Design review of a nanobody against Bgt-4464-2

The chosen site on Bgt-4464-2, from Blumeria graminis f. sp. tritici, posed a problem of mixed chemistry: a binder had to cover hydrophobic helical surfaces while accommodating the acidic and basic side chains among them. All structures and binding effects described here are computational predictions, not experimental findings.

Target sequence: MFQLGGMLKHWKDSIPISSRPLDLSSASTFVPELCRASQERIASSYQYYEALLAIHGRWRLCNPLRMTDEDMAHMSTSREICLNVARMVLHTSSEFRIATLLSDWSLTQIPICSLFIIFLETVDLETNGSKEDMLPYLSIAEGFYGRLSVLENEPYKSVLSLTRIIRQILNR

Starting nanobody sequence: EVQLQASGGGLVQAGGSLRLSCAASRSDFRLGLVGWYRQAPGKQRELVASILRIGITYYPDSVKGRFAISRDNAENTVYLQMNSLKPEDTAVYYCNTIIFGLTQFWGQGTQVTVSS

Predicted structure:
Amino acid sequence: MFQLGGMLKHWKDSIPISSRPLDLSSASTFVPELCRASQERIASSYQYYEALLAIHGRWRLCNPLRMTDEDMAHMSTSREICLNVARMVLHTSSEFRIATLLSDWSLTQIPICSLFIIFLETVDLETNGSKEDMLPYLSIAEGFYGRLSVLENEPYKSVLSLTRIIRQILNR
Amino acid sequence: EVQLQASGGGLVQAGGSLRLSCAASRSDFRLGLVGWYRQAPGKQRELVASILRIGITYYPDSVKGRFAISRDNAENTVYLQMNSLKPEDTAVYYCNTIIFGLTQFWGQGTQVTVSS
Repeated sequence: MFQLGGMLKHWKDSIPISSRPLDLSSASTFVPELCRASQERIASSYQYYEALLAIHGRWRLCNPLRMTDEDMAHMSTSREICLNVARMVLHTSSEFRIATLLSDWSLTQIPICSLFIIFLETVDLETNGSKEDMLPYLSIAEGFYGRLSVLENEPYKSVLSLTRIIRQILNR
Repeated sequence: EVQLQASGGGLVQAGGSLRLSCAASRSDFRLGLVGWYRQAPGKQRELVASILRIGITYYPDSVKGRFAISRDNAENTVYLQMNSLKPEDTAVYYCNTIIFGLTQFWGQGTQVTVSS
């Protein structure tokens, strides 16, 4: 698992620039670059982000009572990566053309999973996360699944119900 | 509920080969990052191969060059080709998948026994 991150970076760097996944930088540089990106680059970015979440999401599966100091440092790094990637996924979802997504339905699950990652961080008492910082991401997810539900009612109507529950929790 | 199904195990002589398969119980469930693990009696479960959705693979040194993981995303199936099997490869083999960094799904294991 630990070597997969380096191999993934090599894979990303091997892709021609016109289709290469968008790099994880600040939101102020990412969003303008995303708005100019081709659908090929957006799709490759999604695959890259999904792989990052798969590699680094393991920190949620760890038993903190059995972790070494090295494990705790890796967990903190992985948590930061997952949060940044989850935000990038939601920004990217607003630029995906629906026709592209319907050819690979697995890509339609990434934004709701990313929203849950952000939600869990927002409700974490230690972080004292701002509910206002999450609201734009929640709105993006609602718009994304709203568009999909017009074309195919299930399962996207059920996902919209989950976003409604999240909004209710945040308003308390 | 989604369950992974690991199959293809059996008894084989040392030097032989086996091919294991990992598939989801539901056709609408797409495998993510898949790992093959093994657990011998009295030992901890250990990773023997992994593959990302995009096809990038990893192997520990103990099996590198002997085991090959592959996937067919159209068939939603992951395979483990095990060659040059040794008695120390005897274990129950499991597959799991990690979906989008949120949750882990495991399958029932398949027994691989390598006789000397």

Numbering is sequential along each chain and follows no antibody scheme. In the starting model, the binder's CDR1 lay against target M1, A54, W105 and S106. CDR2 covered the target's first helix and reached E50, A51 and I55, while CDR3 extended from target L61 to C113, F116 and I117. Each variant was built on and compared with the template, meaning the best design up to that point.

1. L33D in CDR1 was predicted to be severely damaging. The leucine had rested against target M1 and A54, and the variant had no reliable binding pose. Aspartate probably lost that nonpolar contact while bringing a charge into surroundings that could not compensate for it. The template stayed unchanged.

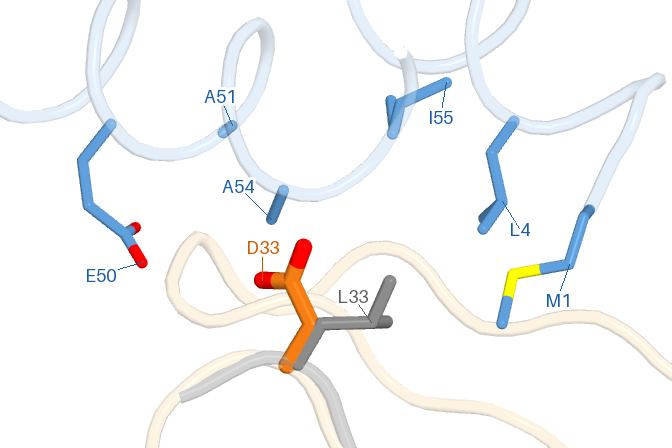
L33D, overlaid on the earlier pose, is shown with target M1, E50, A54 and I55, with the old side chain gray, the new one orange and target residues blue. Here and below, any dashes link polar atoms that lie close in one sampled model; a bond that most other predictions lack is treated as absent in the text.

2. G32P in CDR1 was predicted to be advantageous. Glycine had only grazed target E50, whereas proline packed against it. Binder R30 gained a backbone hydrogen bond to target Q109 but left W105, binder I98 reached target L61, and binder F100 lost target Q109 and I110. The ring may have helped by adding surface and restraining the loop. This variant became the template.

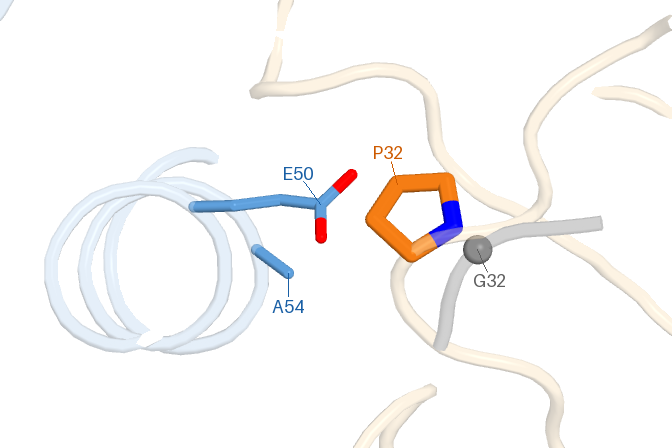
G32P is shown with target E50 and A54.

3. Together, P32H in CDR1 and T103Y in CDR3 were predicted to be highly damaging. Proline had lain against target E50, while threonine had made no consistent target contact. No dependable pose emerged. Losing the proline's rigidity was one possible cause, but the tyrosine could also have disturbed CDR3. Neither mutation was kept.

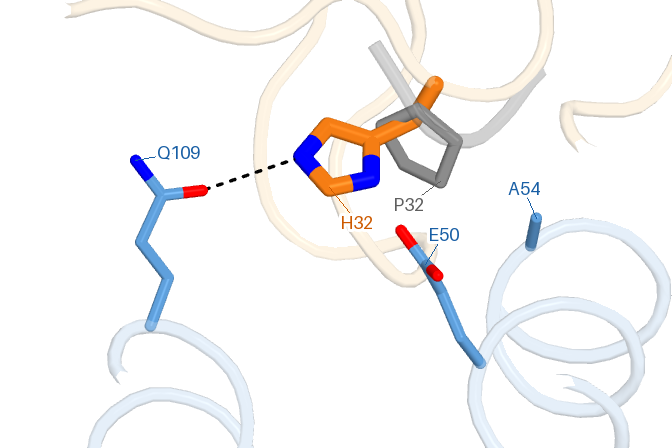
P32H is shown with target E50, A54 and Q109.

4. L33D, now on the template containing P32, was again predicted to be severely damaging. Leucine still contacted target M1 and A54 in this template, and aspartate again left the complex without a credible pose. The neighbouring proline evidently did not make a charge acceptable here.

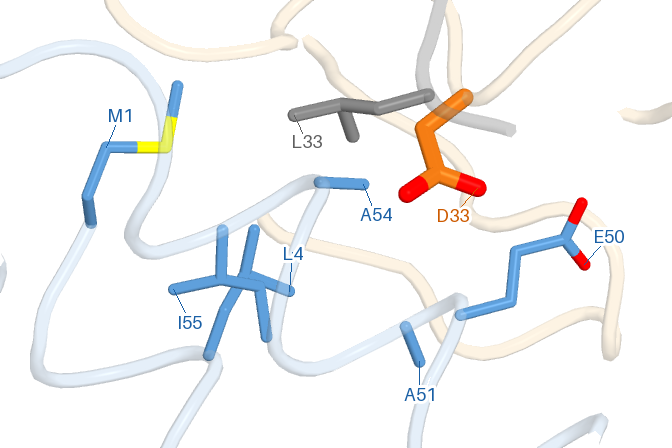
L33D, overlaid on the earlier pose, is shown with target M1, L4, A54 and I55.

5. The CDR3 pair I98L and F100L was predicted to be very damaging. Binder I98 had packed against target R58 and L61, and binder F100 against target E50, L53, A54 and C113. The variant could not be placed with confidence. Both replacements were hydrophobic, suggesting that shape or volume mattered at one or both positions. The pair was discarded.

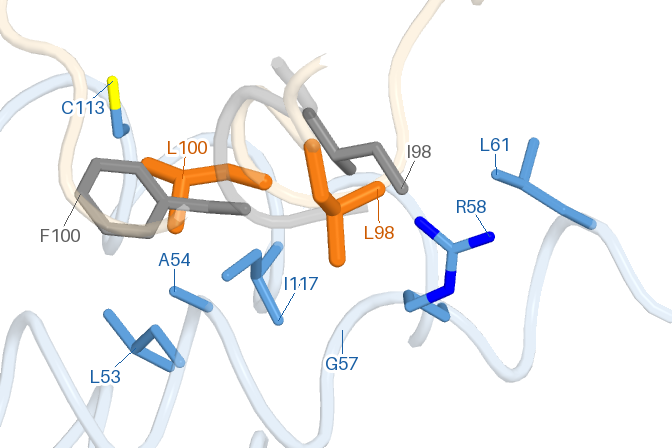
I98L and F100L are shown with target L53, A54, R58, L61 and C113.

6. For I98R in CDR3, the predicted effect was strongly damaging. Isoleucine had offered a compact nonpolar surface to target R58 and L61, and no trustworthy pose remained without it. Arginine probably suited neither the leucine nor the like charge of R58. The template retained I98.

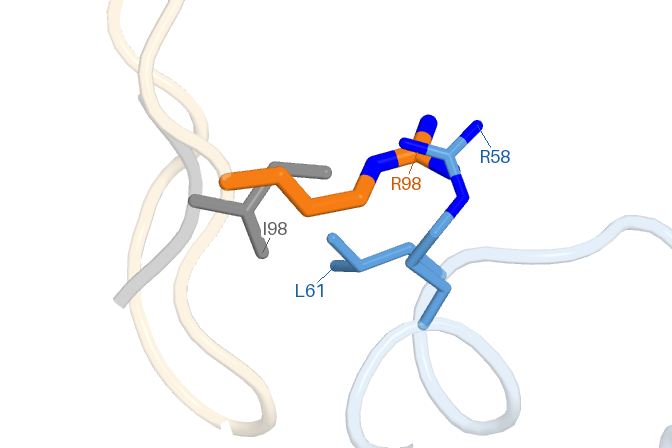
I98R, overlaid on the earlier pose, is shown with target R58 and L61.

7. P32L in CDR1 was predicted to be damaging. Leucine still packed against target E50, and binder L102 gained target L53. However, the backbone hydrogen bond from binder R30 to target Q109 disappeared, as did the packing of binder I98 on target L61 and binder F100 on target E50. Proline's value therefore seemed to lie in loop geometry more than in simply touching E50, and it was retained.

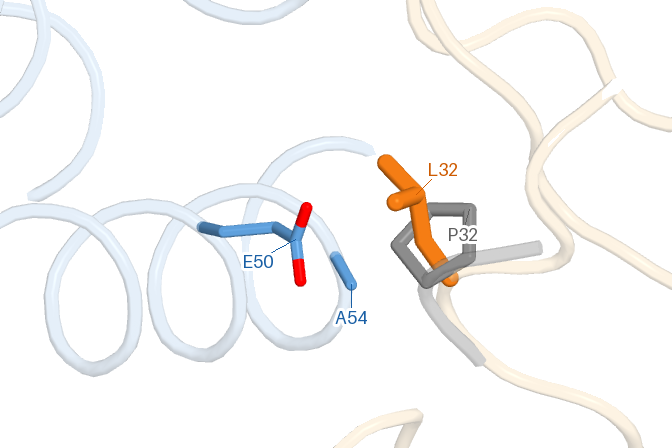
P32L is shown with target E50 and A54.

8. Combining R53L and Y58T in CDR2 was predicted to be severely damaging. In this template, binder R53 only brushed target E50, D104 and S106, while binder Y58 packed against target Q3 and L4. The variant had no convincing pose. Removing a positive charge near two acids and shrinking an aromatic contact were both plausible causes, so neither could be singled out. Both were dropped.

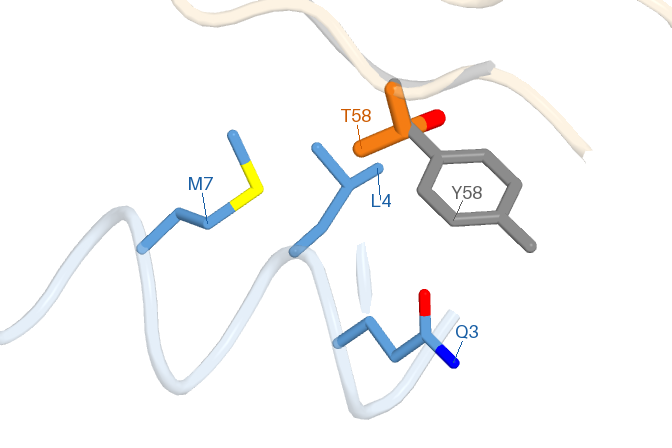
Y58T, overlaid on the earlier pose, is shown with target Q3, L4 and M7.

9. S50R in CDR2 was predicted to be highly damaging. The serine had made only marginal contact with target L4, yet arginine left no reliable pose. A long, charged side chain may not have fitted beside that leucine. Serine stayed in the template.

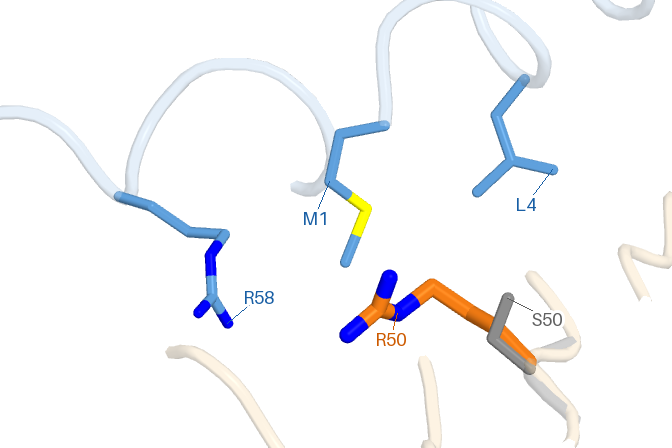
S50R, overlaid on the earlier pose, is shown with target M1, L4 and R58.

10. The prediction for S50I, at the same binder position, was also strongly damaging. Isoleucine might have complemented target L4, which serine scarcely reached, but again the pose was uncertain. With both a charged and a nonpolar replacement rejected, limited space or a structural role for serine seemed likelier than charge alone.

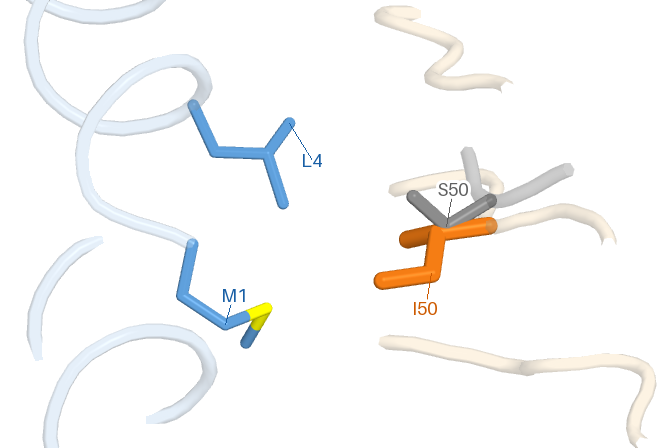
S50I is shown with target M1 and L4.

11. R53K with T57W, both in CDR2, was predicted to be damaging. Lysine formed a salt bridge to target E50, which arginine had only skimmed in the template. Tryptophan, like threonine, hardly engaged target L4 and M7, and binder R30 lost its backbone hydrogen bond to target Q109. The new salt bridge was not enough, and the contacts did not establish which mutation was responsible. Neither was carried forward.

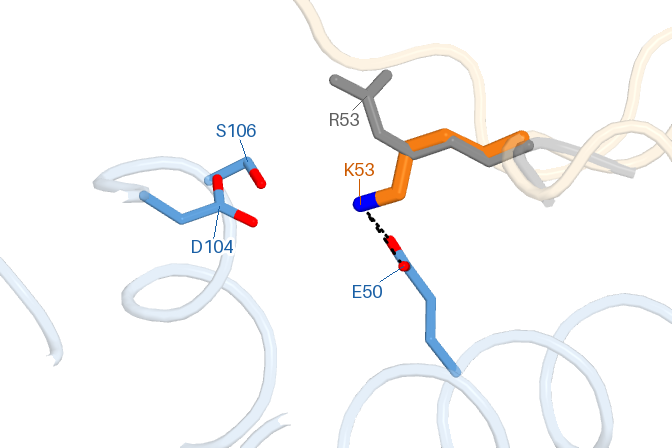
R53K is shown with target E50, D104 and S106.

12. F100H in CDR3 was predicted to be severely damaging. Phenylalanine had sat among target E50, L53, A54 and C113, and histidine gave no dependable pose. A smaller, more polar ring probably filled this largely nonpolar patch poorly. A need for a large hydrophobic ring would also fit the earlier variant containing F100L. The template kept F100.

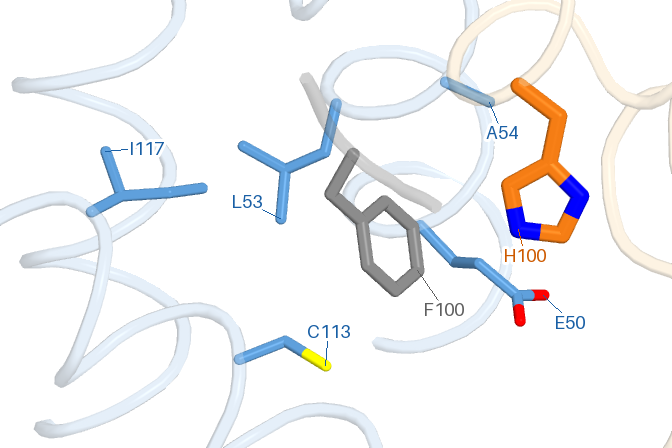
F100H, overlaid on the earlier pose, is shown with target E50, L53, A54, C113 and I117.

13. A damaging effect was predicted for Y58G in CDR2. Tyrosine had packed against target Q3 and L4. Without it the binder adopted a different pose, with glycine loosely near target S14 and I15. The ring probably helped to position CDR2 on the first helix, and it was retained.

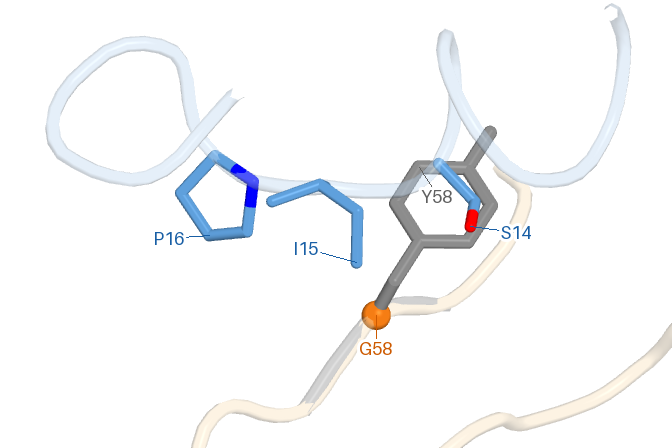
Y58G is shown with target S14, I15 and P16, with the old binder overlaid on the new pose.

14. Q104E in CDR3 was predicted to be advantageous. Glutamate preserved glutamine's packing against target L61 and added a salt bridge to target R58, although binder L33 lost contact with target M1. Adding a complementary charge with almost no change in shape probably explained the gain. This variant became the template.

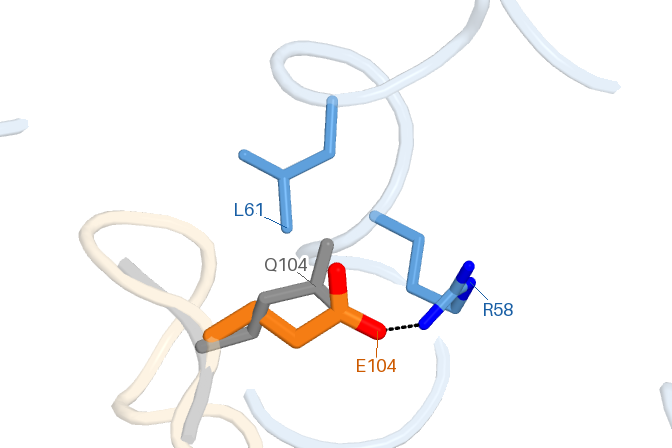
Q104E is shown with target R58 and L61.

15. R30Y in CDR1 together with T57M in CDR2 was predicted to be advantageous. Binder R30 had formed salt bridges to target E50 and D104 and hydrogen bonds to S106 and Q109. Tyrosine kept its packing against target E50, S106 and Q109 and hydrogen-bonded to E50. Binder R53 now formed a salt bridge to target E50 and a hydrogen bond to S106, perhaps taking over the other arginine's role. Methionine only grazed target M7, much as threonine had grazed L4 and M7. Binder D28 lost a backbone hydrogen bond to target Q109, and binder E104 lost its salt bridge to target R58. The mutations were not tested separately, so the credit belonged to the pair, and both were kept.

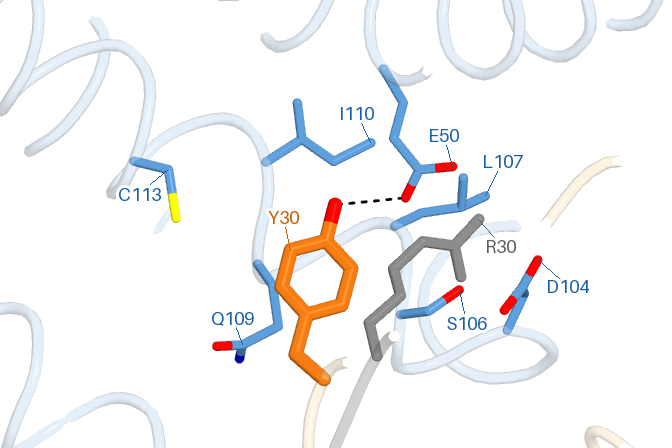
R30Y is shown with target E50, D104, S106 and Q109.

The best design overall carried R30Y, G32P, T57M and Q104E. It was predicted to bind far better than the starting nanobody, with a confidently modelled interface.

Final sequence: EVQLQASGGGLVQAGGSLRLSCAASRSDFYLPLVGWYRQAPGKQRELVASILRIGIMYYPDSVKGRFAISRDNAENTVYLQMNSLKPEDTAVYYCNTIIFGLTEFWGQGTQVTVSS

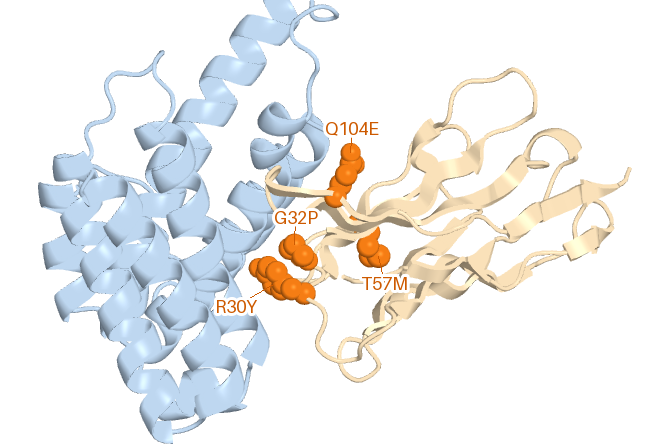
The whole final complex is shown with the target pale blue, the binder pale orange and the side chains that differ from the start as orange spheres.

The predictions favored a hydrophobic core on the binder: L33 against target A54, a large nonpolar ring at 100 against target L53, A54 and C113, I98 beside target R58 and L61, and Y58 on target Q3 and L4. Binder L52, I54, I56 and L102 covered further nonpolar surface, including target I55, W11, M7 and F116, but were never varied.

Around that core, the models favored proline at binder position 32 and a small serine at 50. They also favored glutamate at 104 near target R58, although that salt bridge did not persist. In the final model, binder Y30 and R53 served the polar patch around target E50, D104 and S106, with R53 pairing with both acids. The predictions argued against charge at binder positions 33 and 98, added bulk at 50, a smaller polar ring at 100, and removal of the ring at 58.